# A nanobody against a bacterial cytoplasmic protein

The target is a cytoplasmic protein from Bacteria candidate phyla.

Target sequence: MSSMNPADLKMDAASLYREEVYTDRKIGTIRVMTPVTALGGPDSSRPVVYIGETQLLTSGGLLPLAFQIEAATLAEAVEKFAAGASEAVERTRREIERLHREASSSIITPDRIPGGFDPMGGPGGMPPGGKIRLR

Starting nanobody, numbered sequentially along its chain: QVQLQESGGGLVQAGGSLRLSCAASGSNFFINNMDWDRQAPGKQRELVATIFPKGFTLYADSVKGRFTISRDNAKNTVYLQMNSLKPEDTAVYYCNAEIFELDGKERDYWGQGTQVTVSS

A model of the two together, with the target as the first chain:
Amino acid sequence: MSSMNPADLKMDAASLYREEVYTDRKIGTIRVMTPVTALGGPDSSRPVVYIGETQLLTSGGLLPLAFQIEAATLAEAVEKFAAGASEAVERTRREIERLHREASSSIITPDRIPGGFDPMGGPGGMPPGGKIRLR
Amino acid sequence: QVQLQESGGGLVQAGGSLRLSCAASGSNFFINNMDWDRQAPGKQRELVATIFPKGFTLYADSVKGRFTISRDNAKNTVYLQMNSLKPEDTAVYYCNAEIFELDGKERDYWGQGTQVTVSS
């Protein structure tokens, strides 16, 4: 895997960003990538990028997730974090199911997605009949 | 514009090994997740392996222990080392990447595919 060829270690001066990392030390992290020129000044030819980071607890441990947040300011990125994180978690959960379901029979089984979004109920909600039901 | 190019496919005997590569090229992009999928004749495309930016990996049960996904972020390249190949692994293998910060382009890109044929 890793290459130790010196040419492979050349930093690309045209792709520089100043990274600022913000975290609430609980839910996650927002990385703000501000494009800069090789002299460190603003590079208006490239957009500022907001990347959210969170973790999903799986049976195999904590899985780090990253997702892009479309925002013009840090405040907007913070506001949109929950929606972006929820989407990333759901996409990852479906991916994990695809990886395991492809080894399963054609029989559809009840599906309980751990630690995440439940379409049958909102936060703290229960489906009719009390218990989580088949999707 | 980002382009993905797979390589490394071919014909191999059962029990043999192949290493697939997928190189991303273009400007002004960051690669988030990269996947290998495969599609056998008459079957739907299936996810084989996923690698996240920090190196966390997920594998389909059918390939776990035999296939290893890895990435070289400096080269924007993902690899699939396939060992102990079986005839059931015969398929076209596709590289997929989730990419951030494209000029209004799609977030998911696919390569053209590379054929892997495992003879018994």

Every binding outcome here is computed from predicted structures, and nothing is measured.

## CDR3 and its neighboring loops

How does Lys105Pro, in CDR3 of the starting nanobody, affect predicted affinity?

It falls, so the starting design remains the template for further mutations. The lysine has no steady target contact, while the proline grazes target Gln68 and Glu70 in a shifted pose. These contacts do not explain the loss.

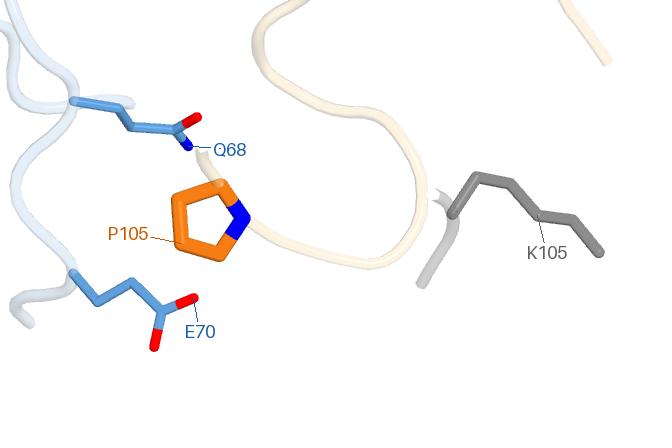
Lys105Pro near target Gln68 and Glu70, with the old binder overlaid on the new pose, the old side chain gray, the new one orange and target residues blue. In every panel, a dashed line is a polar contact in that particular model; the description keeps to bonds found in a majority of the models.

What does Phe100Ile, also in CDR3, do?

Predicted affinity is far lower. The phenylalanine packs against target strand residues Ile51, Phe67 and Gln68, whereas the variant cannot be placed with confidence. Isoleucine is also hydrophobic, but its short, branched shape probably cannot replace a flat ring here.

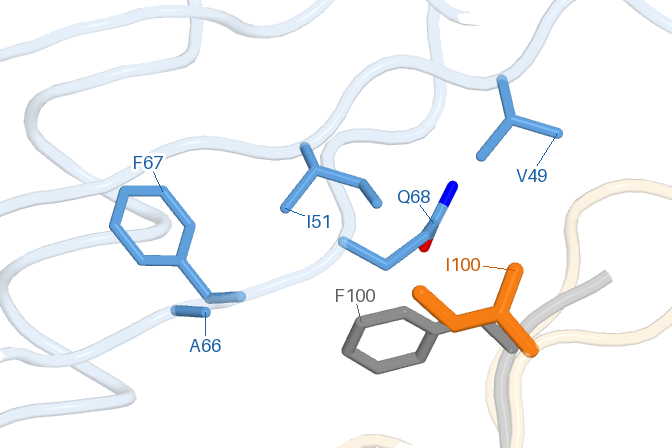
Phe100Ile with target Val49, Ile51, Ala66, Phe67 and Gln68.

How do Lys54Ser and Phe56Tyr in CDR2 fare alongside Phe100Leu and Glu101Pro?

This variant greatly underperforms in silico and has no reliable pose. In the template, Lys54 sits near the like-charged target Arg31, Phe56 rests on target Leu63 and Pro64, and the Glu101 backbone hydrogen-bonds to target Gln68. Losing the Phe100 ring is a plausible cause, though the four mutations cannot be separated.

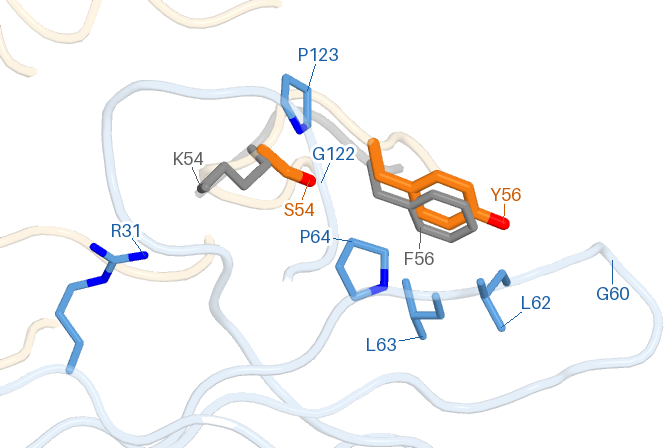
Phe56Tyr and Lys54Ser with target Arg31, Leu62, Leu63 and Pro64.

What happens with Phe30Ile in CDR1, together with Phe56Tyr, Glu101Leu and Arg107Lys?

Predicted affinity is about the same, and the template stays. Ile30 keeps the contact with target Met33 but loses Tyr17. Tyr56 covers target Leu63 and Pro64 as phenylalanine does, and Leu101 preserves the bond to target Gln68, which uses the binder's backbone. Neither residue at binder position 107 makes steady contact.

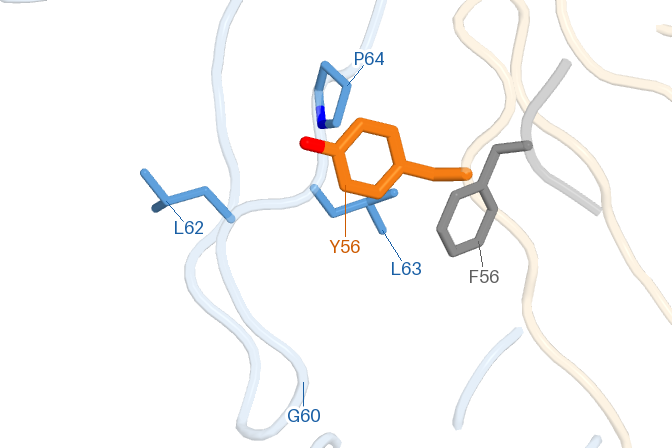
Phe56Tyr with target Gly60, Leu62, Leu63 and Pro64.

And if Phe30Ile comes with Lys54Arg, Gly55Asp and Leu102Phe?

Predicted affinity rises, and this variant becomes the template. Where Leu102 has no steady contact, Phe102 packs against target Tyr17, Met33 and Val49, a hydrophobic patch suited to a ring. Ile30 again retains only target Met33. Arg54 lies against target Pro64, without the lysine's close approach to target Arg31, and position 55 still has no steady partner.

As the pose shifts, binder Phe52 reaches target Thr92 and Lys105 forms a salt bridge with target Glu70. The new ring may contribute, but no variant isolates it.

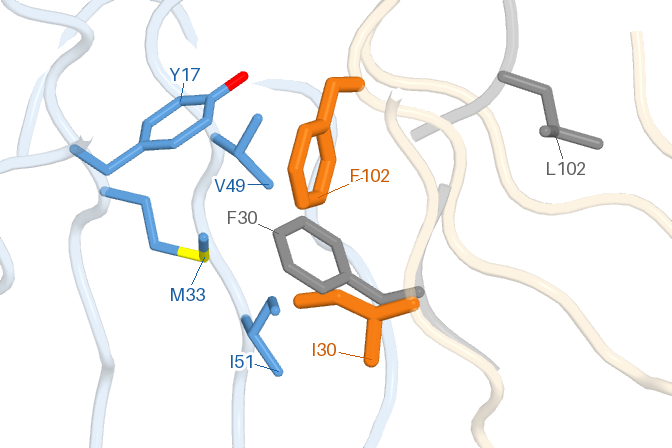
Leu102Phe and Phe30Ile with target Tyr17, Met33, Val49 and Ile51, the old binder overlaid on the new pose.

## CDR2, CDR3 and the target helix

How does the new template respond to Leu58Phe in CDR2?

The mutation is computed to be unfavorable and is dropped. Leucine nestles against Ile96 and Leu99 of the target helix, while phenylalanine trades Leu99 for target Leu63. The pose moves, breaking the bonds from binder Glu101 to target Gln68 and from binder Lys105 to target Glu70. The bulkier side chain may be nudging the nanobody out of position.

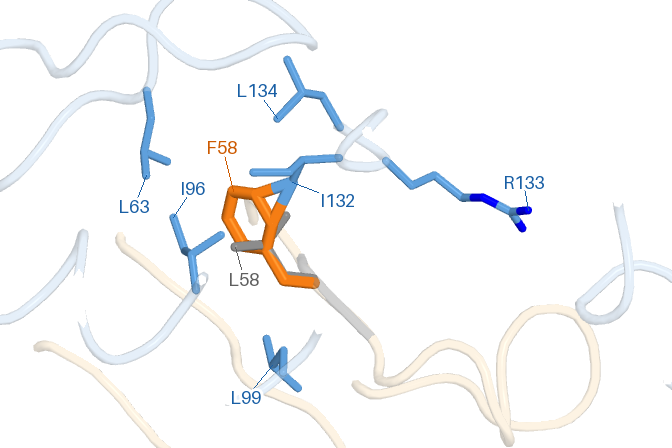
Leu58Phe with target Leu63, Ile96 and Leu99, the old binder overlaid on the new pose.

What comes of combining Phe56Asp, Phe100Leu, Gly104Val and Lys105Tyr?

The calculation strongly disfavors this set and finds no dependable pose. Aspartate brings a charge to a position that packs on target Leu62, Leu63 and Pro64. The Phe100 ring and the Lys105 salt bridge are also removed, and valine adds bulk where glycine skims target Gln68 and Glu70. Any of these could contribute.

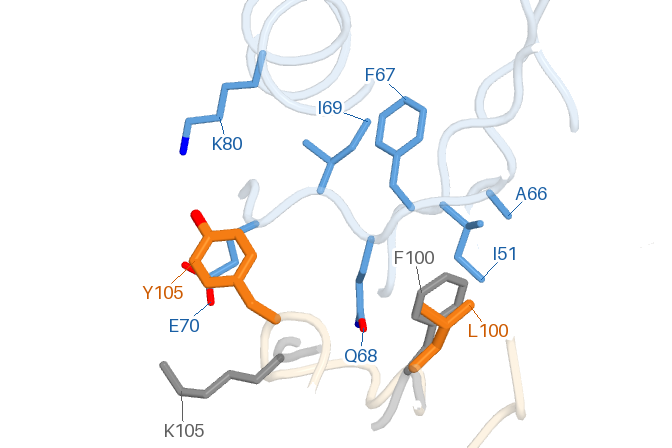
Phe100Leu and Lys105Tyr with target Ile51, Phe67, Gln68 and Glu70, the variant overlaid on the earlier pose.

How does Glu106Gln in CDR3 compare with the template?

It outperforms in silico and is carried forward. Glutamine keeps the hydrogen bond to the backbone of target Gln68, but gives up glutamate's packing on that residue and its salt bridge with target Arg91. Binder Asp108 now pairs with Arg91, and binder Glu98 packs against it. A neutral amide may suit the backbone bond while other acids satisfy the arginine.

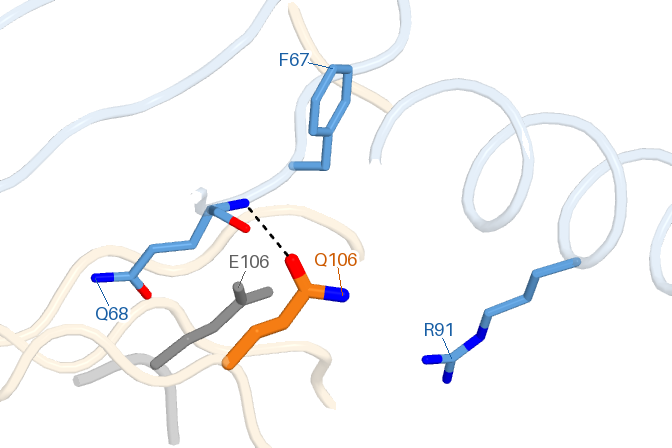
Glu106Gln with target Phe67, Gln68 and Arg91.

What is the effect of Asn32Tyr, Glu98Leu, Ile99Leu and Phe100Pro together?

Predicted affinity falls steeply, and the nanobody adopts a different pose. Tyr32 packs on target Ile51 and Ala66 but lacks asparagine's hydrogen bond to the Ala66 backbone. Leu98 touches target Glu87, Ala88 and Arg91 without glutamate's salt bridge, and position 99 loses a faint contact with target Gln68. Of Phe100's partners, target Ile51, Ala66, Phe67 and Gln68, proline keeps only the last. No single mutation can be blamed.

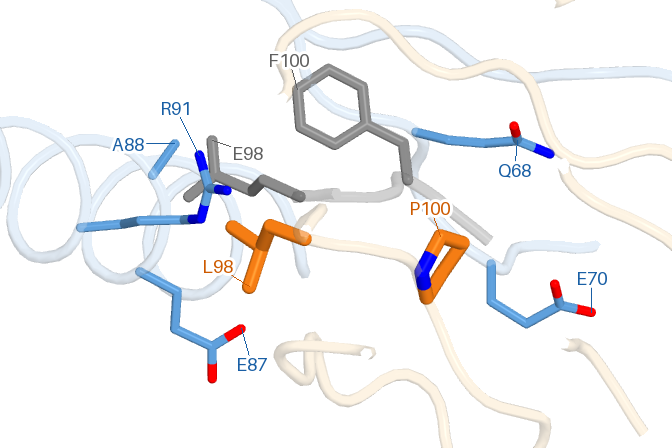
Phe100Pro and Glu98Leu with target Gln68, Glu87, Ala88 and Arg91, the old binder overlaid on the new pose.

## Along the target strand around Gln68

What does Lys105Pro do in the present template?

Predicted affinity holds roughly steady, so lysine stays. Both residues pack against target Glu70, and with proline the backbones of binder Gly104 and Gln106 gain hydrogen bonds to target Gln68. The same mutation is unfavorable in the starting design, so its effect seems to depend on its surroundings.

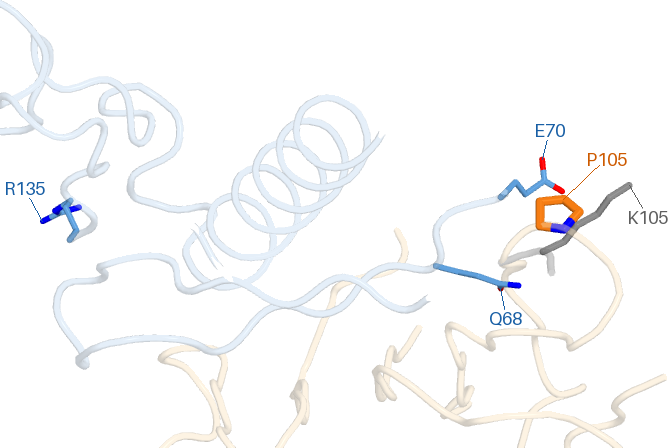
Lys105Pro with target Gln68, Glu70 and Arg135.

How does Phe100Tyr fare?

Predicted affinity is much lower, and no confident placement emerges. Tyrosine adds only a hydroxyl to the ring that sits against target Ile51, Ala66, Phe67 and Gln68. That site may lack the room or a hydrogen-bonding partner for it.

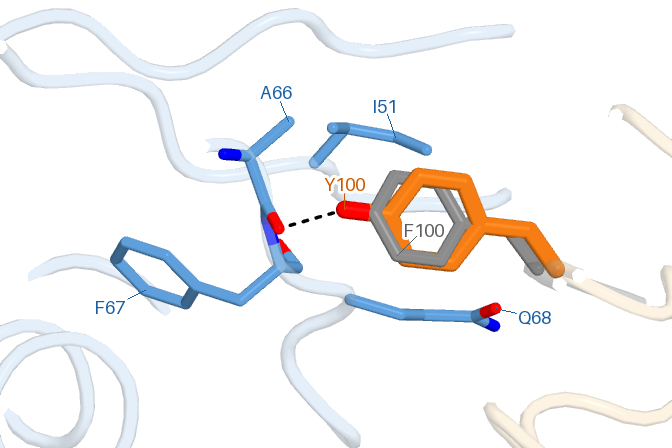
Phe100Tyr with target Ile51, Ala66, Phe67 and Gln68.

What follows from Phe52Leu, Leu58Phe, Glu98Tyr and Phe100Ile?

The combination is computed to be highly unfavorable, again without a trustworthy pose. It removes the Phe52 ring from target Leu63, Leu65 and Thr92, and the Glu98 charge from target Arg91. Because Leu58Phe and Phe100Ile each lower predicted affinity alone, the result says little about the other two mutations.

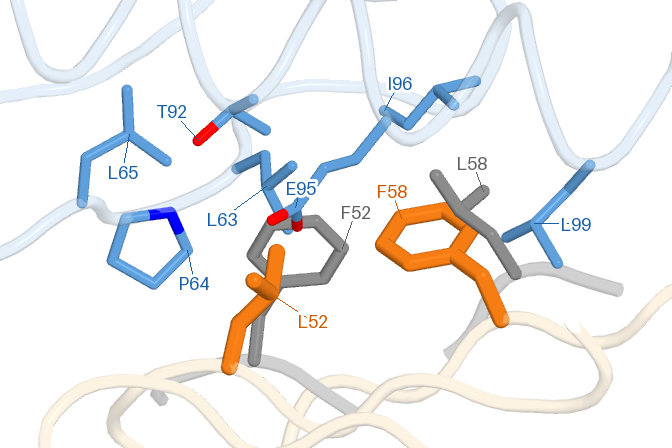
Phe52Leu and Leu58Phe with target Leu63, Leu65, Thr92, Ile96 and Leu99.

What about Phe100Trp?

It underperforms in silico, though less severely than isoleucine or tyrosine. Tryptophan reaches the same four target residues as phenylalanine, but the pose shifts. Binder Asn32, Phe52 and Glu98 lose packing on target Ala66, Leu65 and Arg91, respectively. New contacts from binder Phe56 to target Gly60 and from the Lys105 backbone to target Gln68 apparently do not compensate. The larger ring seems to fit at its neighbors' expense.

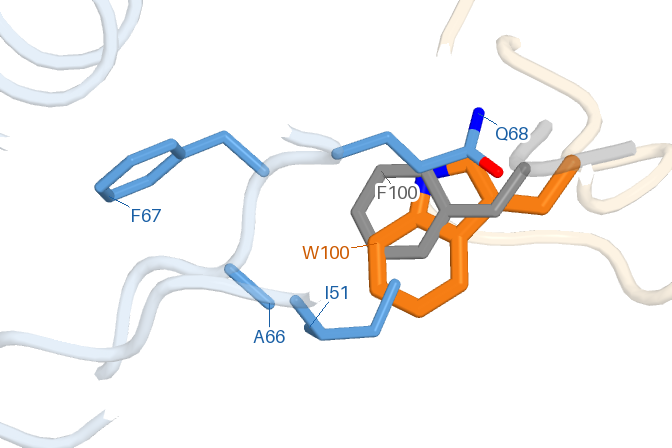
Phe100Trp with target Ile51, Ala66, Phe67 and Gln68.

## Positions in CDR3 and CDR1

What does Glu101Asn do to predicted affinity?

It is essentially unchanged, and glutamate is retained. The backbone hydrogen bond to target Gln68 gives way to a glancing contact. Together with the earlier variant carrying Leu101, this suggests a fairly tolerant position.

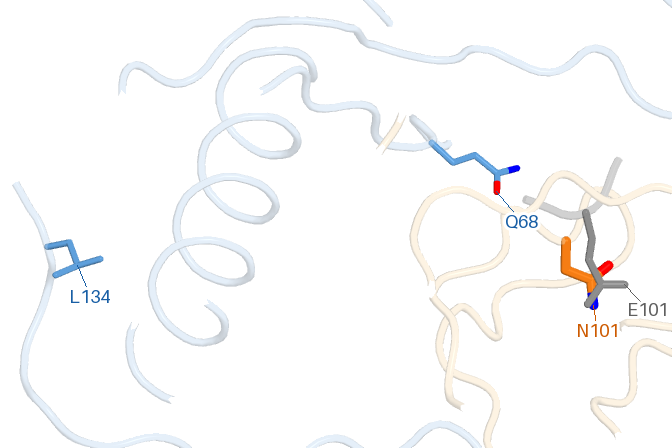
Glu101Asn with target Gln68 and Leu134.

How does Met34Val in CDR1 turn out?

It is favored by the calculation and joins the template. Neither side chain steadily touches the target, so contacts do not account for the gain. This position usually faces the nanobody core, where valine might subtly reposition CDR1.

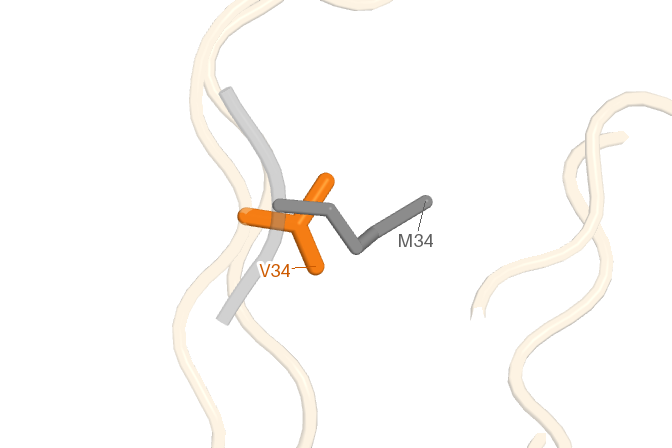
Met34Val, with no target residue near enough to be drawn.

## What the target wants

The best design carries Phe30Ile, Met34Val, Lys54Arg, Gly55Asp, Leu102Phe and Glu106Gln, and its predicted affinity is far higher than the starting nanobody's.

Final sequence: QVQLQESGGGLVQAGGSLRLSCAASGSNFIINNVDWDRQAPGKQRELVATIFPRDFTLYADSVKGRFTISRDNAKNTVYLQMNSLKPEDTAVYYCNAEIFEFDGKQRDYWGQGTQVTVSS

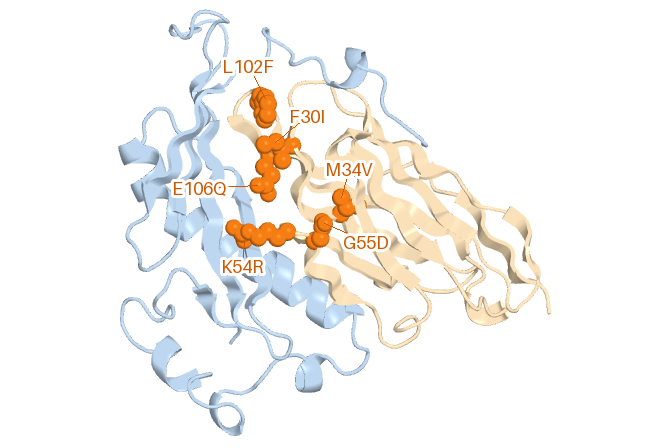
The final complex, with the target pale blue, the binder pale orange and side chains that differ from the start as orange spheres.

Above all, the predictions favor phenylalanine at binder position 100, against target Ile51, Ala66, Phe67 and Gln68. Other hydrophobic residues surround it in the best model: Phe102 on target Tyr17, Met33 and Val49, Phe52 and Phe56 around target Leu63, and Leu58 on target Ile96 and Leu99.

Among polar contacts, the calculations prefer neutral glutamine at position 106, bonded to the backbone of target Gln68. The best model also has binder Asn32 bonded to the backbone of target Ala66, and the acids Glu98 and Asp108 paired with target Arg91, though none of these three is tested alone. Away from the target, valine is favored at position 34.

The predictions argue against smaller, larger or more polar replacements for Phe100, and against phenylalanine at position 58. Position 101 appears more forgiving, while proline at 105 is neutral at best.